# Antibody Fv variants against ribosomal protein eL14

The target is eukaryotic large ribosomal subunit protein eL14.

Target sequence: MVFERFVEIGRVAFVAVGKNRGTLCAIVDVIDQKRALVDGPCTGFPRQQIRLKKLHLTSFKIRIPHSARTGTVRKAWEKAEVEKKWRATTWAKKLAAKKRKANMTDFDRYKLMRAKQKRTRIINTEVNKLKKAKKEAAAAK

Starting Fv, numbered sequentially along each chain: VH: QVQLVQSGAEVKKPGASVKVSCKAFGYTSTISKVHWVRQAPGQGLEWVGWIFINSGWTNYAQKFQGRVTMTRDTSISTAYMELSRLRSDDTAVYYCARWDNIPDATYIWGQGTMVTVSS VL: DIQMTQSPSSVSASVGDRVTIACRASESEYDFANWYQQRPGKAPQLLIYATDYLESGVPSRFSGSGSGTDFTLTINSLQPEDFATYYCQQDYNGPWTFGGGTKLEIK

In silico complex, binder last:
Amino acid sequence: MVFERFVEIGRVAFVAVGKNRGTLCAIVDVIDQKRALVDGPCTGFPRQQIRLKKLHLTSFKIRIPHSARTGTVRKAWEKAEVEKKWRATTWAKKLAAKKRKANMTDFDRYKLMRAKQKRTRIINTEVNKLKKAKKEAAAAK
Amino acid sequence: QVQLVQSGAEVKKPGASVKVSCKAFGYTSTISKVHWVRQAPGQGLEWVGWIFINSGWTNYAQKFQGRVTMTRDTSISTAYMELSRLRSDDTAVYYCARWDNIPDATYIWGQGTMVTVSS
Amino acid sequence: DIQMTQSPSSVSASVGDRVTIACRASESEYDFANWYQQRPGKAPQLLIYATDYLESGVPSRFSGSGSGTDFTLTINSLQPEDFATYYCQQDYNGPWTFGGGTKLEIK
Repeated sequence: MVFERFVEIGRVAFVAVGKNRGTLCAIVDVIDQKRALVDGPCTGFPRQQIRLKKLHLTSFKIRIPHSARTGTVRKAWEKAEVEKKWRATTWAKKLAAKKRKANMTDFDRYKLMRAKQKRTRIINTEVNKLKKAKKEAAAAK
Repeated sequence: QVQLVQSGAEVKKPGASVKVSCKAFGYTSTISKVHWVRQAPGQGLEWVGWIFINSGWTNYAQKFQGRVTMTRDTSISTAYMELSRLRSDDTAVYYCARWDNIPDATYIWGQGTMVTVSS
Repeated sequence: DIQMTQSPSSVSASVGDRVTIACRASESEYDFANWYQQRPGKAPQLLIYATDYLESGVPSRFSGSGSGTDFTLTINSLQPEDFATYYCQQDYNGPWTFGGGTKLEIK
């Protein structure tokens, strides 16, 4: 079985740059030598044209006709089980591990923030206790 | 709604050329494709080729390679099909079918252009 | 090249009948078919796309099914306006290939 990654109708591609980096989409048409029409209804990537250099081709294909409507792309994507197969790749596993590491870093920052808030609350509680005691002492004289 | 209006019927002699136009009226997209399909009298549908409007990229059926040229003028939303070295078996109604990248897009067909090639 | 073999070439039926039209693709890689209706003197009109999706405005009595190389168009409870010629079509990989057509005539 020879798999070669061609720009072709139904090819699943990875958005390599820009704000939607890391999103999968399907090539639904080829506009010219430089641009494709892509759609990613199952991944939240809206149908749009994109320069081919901004895509990395995956080994996956879905079976769709040229200029397939978004509903057809969704049906074919689900039938091909693209999400399941993608998650099993080394490529996707490396991306998921990198994302988990980043989230742990963010959680570590959150933990620090919460520790600072707790410290402030403890200090404020002691300050309020001292203020209450001072007020009670003043009322006794 | 998009509407397609094709140029009028033509009568040609063998060896001549014909150029059929397909003009779109109404909302169109910067990303669109036009197919040309012909139908000889009493016969079925035969695909001639397509043109991607924004790029000018074309794909022709092998039968017509070397005889057909598809072009467009985006400023007037018009696609053209020119067929050269006409033969009597090129007599047919020629349809354009246009797709635009808009929500719920489908192919809209022109009314057809009768081209008659007679000696 | 994909070839589409459509059968039957004609059908005689009465209003209210159920009619099934078959289409076979030459290769199994082409897992989709479109269906068009053409009335005399008119351009073809899309009924079914991607095998089983009903085009907007098309009555629910029309349905499509199939997979691999075998596709069907079914018309439940024929109406007078359904007497026309029907074509299946493949557009996988860009070129369009049409079946030979089925003329549906009133009995």

All structures and binding outcomes described here are computed predictions, and none comes from an experiment.

## 1. VH F52L

VH F52L, in CDR-H2, is predicted to bind much worse than the starting design. VH F52 rests against target D29 and I31, both in a strand, whereas the leucine variant cannot be placed reliably on the target. The flat aromatic ring probably covers this surface in a way the smaller, branched side chain cannot. The starting Fv remains the working design.

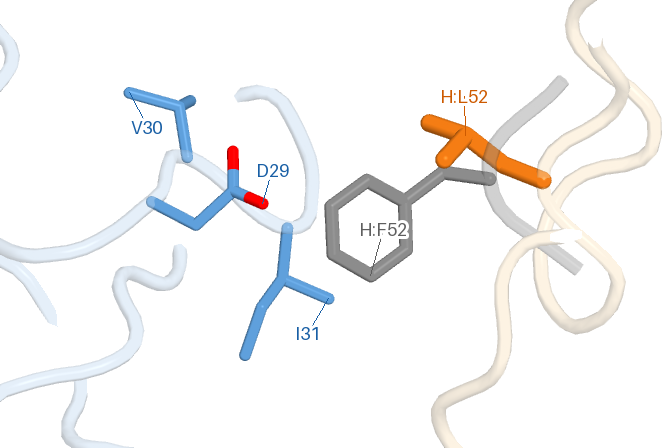
VH F52L beside target D29, V30 and I31, with the old side chain in gray, the new one in orange and target residues in blue. Only one of the repeated predictions is pictured each time, with dashes for its possible hydrogen bonds; the description keeps to bonds found in a majority of the models.

## 2. VH K33N and VL E55Y

Combining VH K33N in CDR-H1 with VL E55Y in CDR-L2 is computed to be strongly unfavorable. Both original residues form salt bridges, VH K33 with target D29 and VL E55 with target R69. The neutral replacements yield no dependable model of the complex. Lost charge pairing is a likely cause, though the two effects cannot be separated. Neither mutation is kept.

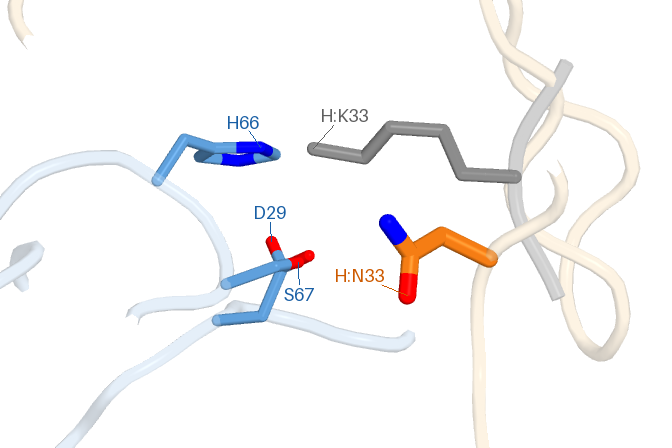
VH K33N with target D29, H66 and S67.

## 3. VL Y92V

VL Y92V, in CDR-L3, leaves predicted binding about the same. The tyrosine only grazes target R63, I64 and H66, and valine retains a marginal contact with H66. The ring therefore appears to contribute little, and the working design is unchanged.

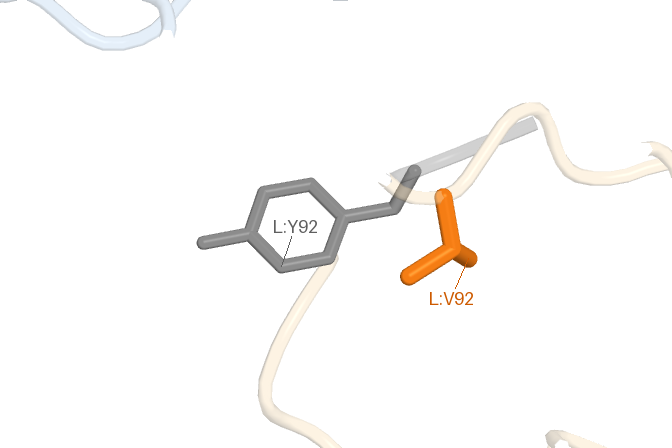
VL Y92V, with the earlier binder overlaid on the new pose and no target residue near enough to show.

## 4. VL D31S

With VL D31S in CDR-L1, the Fv is predicted to bind much better. The aspartate forms a salt bridge with target K79, while serine only skims target R63. Elsewhere, VL Y49 gains a hydrogen bond to the target R69 backbone, and VL D52 loses its salt bridge with target K75. These contacts do not readily explain so large a gain, but they suggest that some salt bridges are dispensable. This variant becomes the working design.

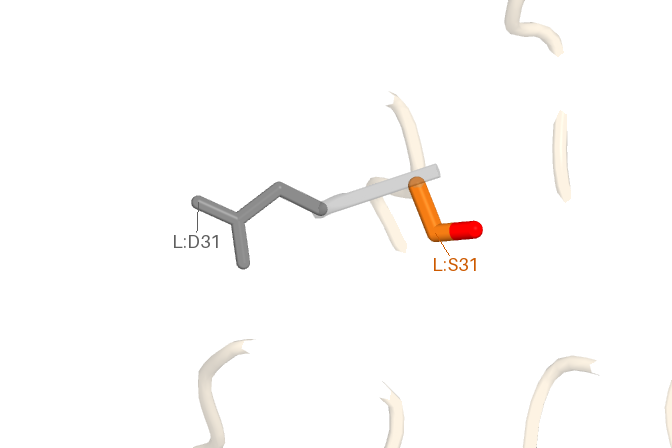
VL D31S, with the earlier binder overlaid on the new pose and no target residue within drawing range.

## 5. VH S55Q and VL Y49Q

VH S55Q in CDR-H2, together with the framework mutation VL Y49Q, is predicted to bind far worse. In the working design, VH S55 lies against target I31 and D32 and hydrogen-bonds to the backbone of the former. VL Y49 lies along target R69 and bonds to its backbone. The variant has no trustworthy bound structure. Glutamine may be too long for the first site and a poor substitute for a ring at the second. Both mutations are discarded.

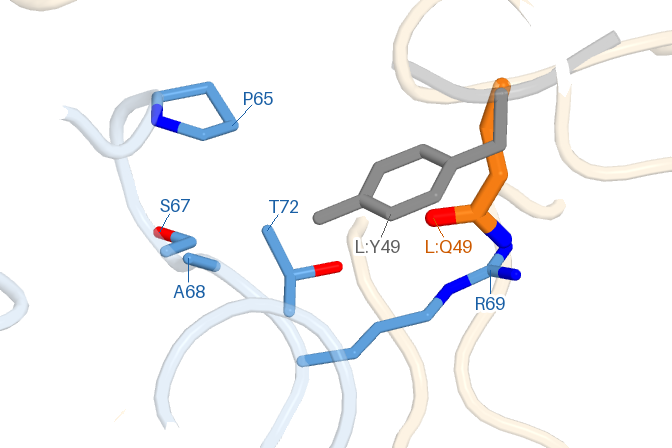
VL Y49Q, superimposed on the earlier design's pose, near target S67, A68, R69 and T72.

## 6. VH P103Q and VL E55G

The pairing of VH P103Q in CDR-H3 with VL E55G is computed to be highly unfavorable. VH P103 shares a backbone-to-backbone hydrogen bond with target T70, and VL E55 pairs with target R69. After mutation, the binding geometry is too uncertain to assign contacts. Replacing proline may loosen the loop, and glycine removes the charge facing the arginine, so either could be responsible. Design 4 remains the working design.

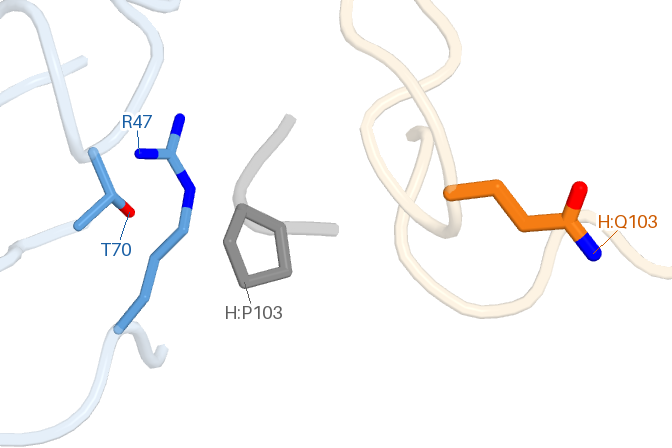
VH P103Q, superimposed on the earlier design's pose, with target R47 and T70.

## 7. VL S31I and VL Y53E

A design carrying VL S31I and the CDR-L2 mutation VL Y53E is predicted to bind better. Isoleucine, like serine, only brushes target R63. VL Y53 has no persistent contact in the working design, but glutamate forms salt bridges with target R69 and K75 and a hydrogen bond with T72. Its fit to this basic patch is the more plausible source of the gain, although neither mutation is tested alone.

VH W99 also shifts from target L37 to R69 and bonds to the target S67 backbone. VH N54 meets target I31, while VH T106 loses its hydrogen bond to target R69. Both mutations are carried forward.

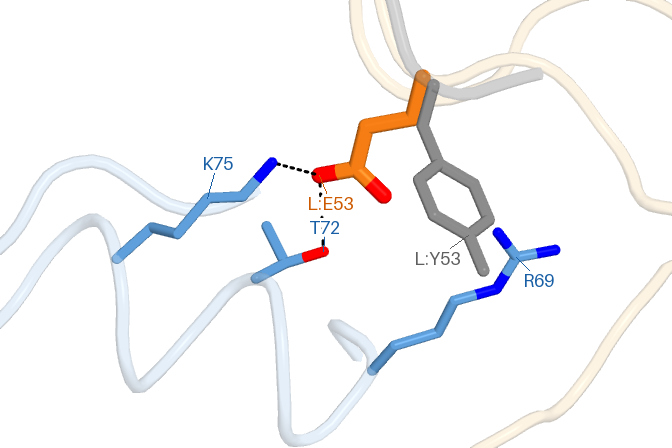
VL Y53E with target R69, T72 and K75.

## 8. VL Y49Q and VL E55Q

Together, VL Y49Q and VL E55Q are computed to be strongly unfavorable. The tyrosine's packing and the glutamate's salt bridge both engage target R69, which the glutamines hardly reach. VH W99 also loses its contacts with target S67 and R69, and VH N54 leaves target I31. The arginine seems to need a ring, a negative charge or both, with neutral amides a poor substitute. Design 7 is retained.

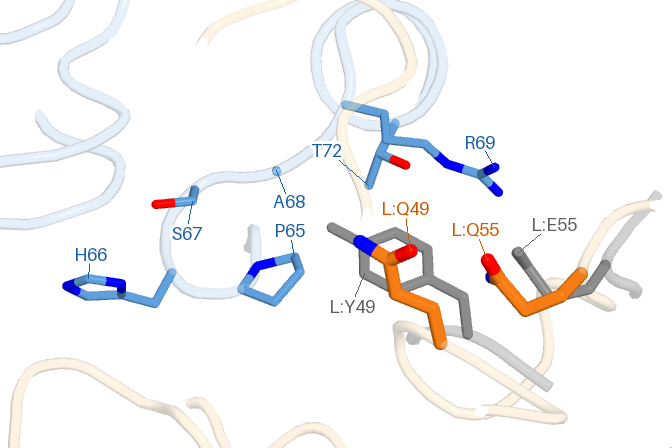
VL Y49Q and VL E55Q with target P65 through R69 and T72.

## 9. VH N101L and VL I31N

Predicted binding is essentially unchanged by VH N101L, in CDR-H3, combined with VL I31N. VH N101 contacts target L37 and hydrogen-bonds to S67. Leucine sits against both and bonds to target R47 through its own backbone. VL residue 31 remains at the fringe of target R63. The bond from VH P103 to target T70 and the salt bridge from VL E53 to target R69 disappear, so gains and losses may cancel. Neither mutation is adopted.

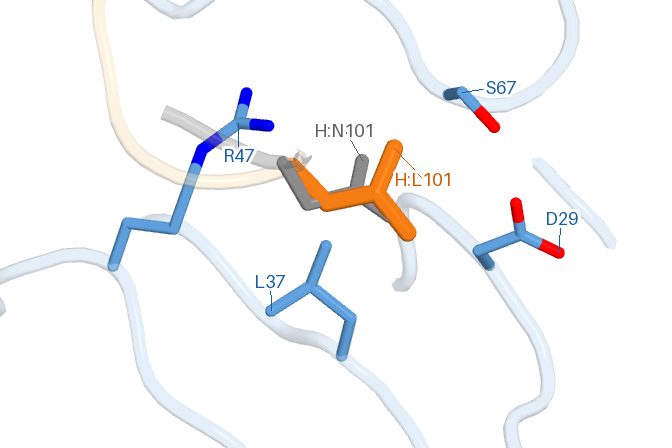
VH N101L among target D29, L37, R47 and S67.

## 10. VH K33S

VH K33S alone is predicted to bind worse. Lysine forms a salt bridge with target D29, whereas the short, neutral serine finds no lasting partner. Nearby, VH F52 loses target D29, VH N54 loses target I31, and VH S55 loses its bond to the target backbone. New hydrogen bonds from VH N101 to target D29 and R47 apparently do not compensate. The lysine may both pair with the acid and help seat CDR-H2, and it stays in the working design.

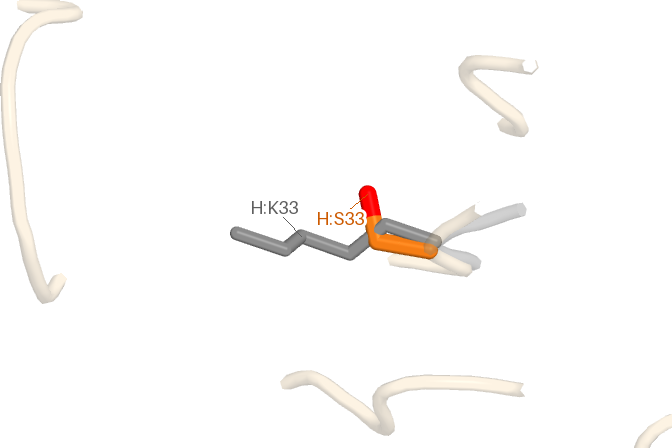
VH K33S, with the earlier binder overlaid on the new pose and no target residue close enough to appear.

## 11. VL F32Y and VL Y49R

VL F32Y in CDR-L1, made alongside VL Y49R, is computed to be unfavorable. The new tyrosine preserves the contacts with target R63, I64 and P65 and adds a hydrogen bond to the R63 backbone. VL R49 bonds to the target S67 backbone but puts a positive charge beside target R69, where a ring previously lay. VH W99 loses target S67 and R69, and VH N54 loses target I31. Repulsion plausibly outweighs the added bonds, though its effect is not isolated. The pair is dropped.

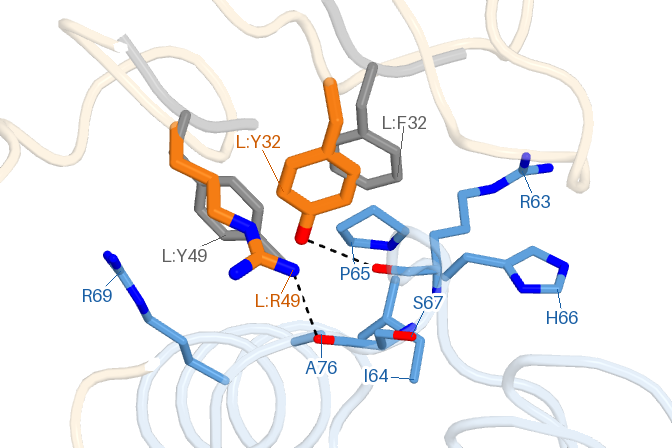
VL F32Y and VL Y49R with target R63 through S67, R69 and A76.

## 12. VH I31Y and VH Y107L

With VH I31Y in CDR-H1 and VH Y107L in CDR-H3, the Fv is predicted to bind better. VH I31 contacts target I31 and Q49, and the larger tyrosine also reaches target L37. Neither side chain at VH 107 engages the target consistently. VH N101 gains hydrogen bonds to target D29 and R47 and settles against S67, while VH S55 loses target D32 and VL E53 loses its bridge to target R69. Broader coverage of the nonpolar strand residues may explain the gain, but an indirect effect of VH L107 is possible. Both mutations enter the working design.

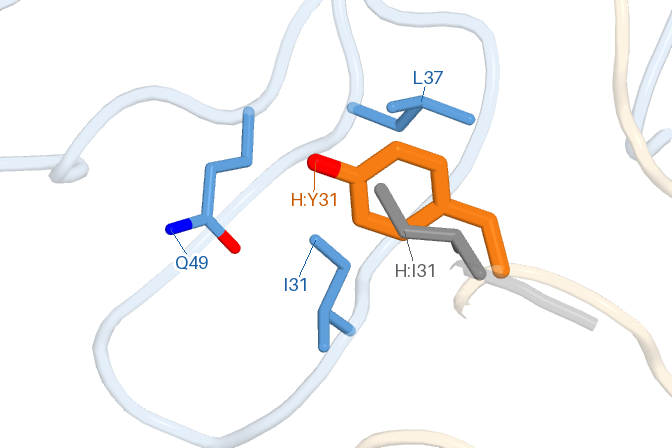
VH I31Y with target I31, L37 and Q49.

## 13. VH N54W

VH N54W, in CDR-H2, is computed to be roughly neutral. Asparagine contacts target I31 and hydrogen-bonds to target R35, and tryptophan keeps only the first interaction. VH P103 now meets target R47, and VL Y49 and E53 rest against target T72. Conversely, VH Y31 loses target Q49, VH F52 loses target D29, and VH S55 loses its bond to the target backbone. The added bulk seems merely to redistribute contacts, and the mutation is not kept.

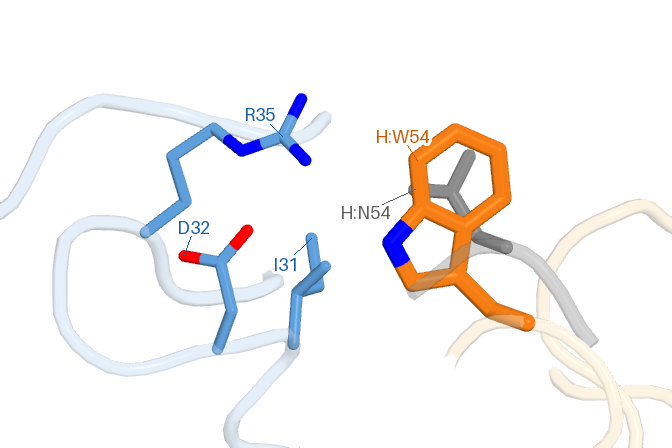
VH N54W with target I31, D32 and R35.

## 14. VH K33T and VH N101I

The design with VH K33T and VH N101I is predicted to bind much worse. In the working design, both positions engage target D29: VH K33 by a salt bridge, and VH N101 within a hydrogen-bond network that includes target R47 and S67. Threonine lacks the charge, isoleucine lacks the polar side chain, and no reliable complex emerges. Removing both polar partners of the aspartate is a plausible cause. Neither mutation is retained.

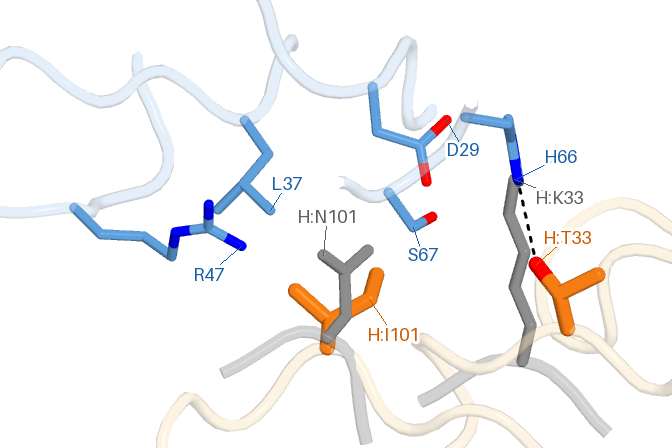
VH K33T and VH N101I with target D29, L37, R47, H66 and S67.

## Final design and target preferences

Design 12 is the best of the series and is predicted to bind much better than the start, with a confidently modelled interface. It carries VH I31Y, VH Y107L, VL D31I (by way of serine) and VL Y53E.

Final sequence: VH: QVQLVQSGAEVKKPGASVKVSCKAFGYTSTYSKVHWVRQAPGQGLEWVGWIFINSGWTNYAQKFQGRVTMTRDTSISTAYMELSRLRSDDTAVYYCARWDNIPDATLIWGQGTMVTVSS VL: DIQMTQSPSSVSASVGDRVTIACRASESEYIFANWYQQRPGKAPQLLIYATDELESGVPSRFSGSGSGTDFTLTINSLQPEDFATYYCQQDYNGPWTFGGGTKLEIK

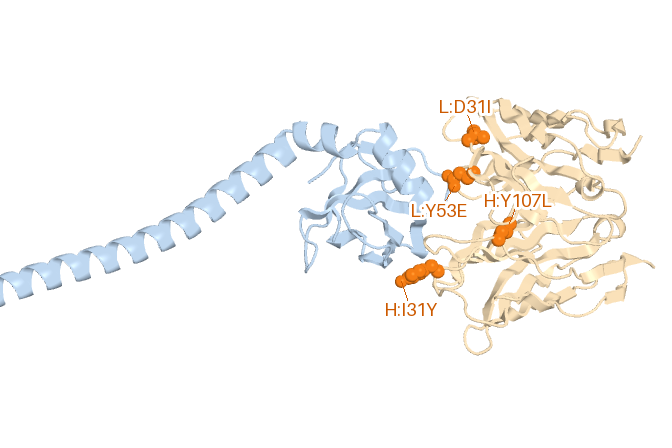
The final complex, with the target in pale blue, the binder in pale orange and side chains that differ from the start as orange spheres.

On the target's strands, the predictions favor a positive charge facing D29, supplied by VH K33, amid aromatic side chains. VH F52 covers target D29 and I31, VH Y31 spans target I31, L37 and Q49, and the untested VH W57 lies over target V30, D32 and Q33. Small polar residues at VH S55 and N101 add hydrogen bonds, although leucine at VH 101 is tolerated in a design that retains VH K33.

Around the target's basic loop and helix, the predictions favor acids and rings. VL E55, VL Y49 and VH W99 surround target R69, VL E53 pairs with target K75, and VL F32 covers target R63 through P65. VL 31 fares better with a neutral residue than with aspartate, while VL 92 and VH 54 tolerate the size changes tried.

The predictions argue against replacing VH F52 with leucine or removing the charge of VH K33. On the less direct evidence of paired mutations, they also disfavor lengthening VH S55, replacing VH P103, neutralizing VL E55, or exchanging VL Y49 for an amide or a positive charge beside target R69.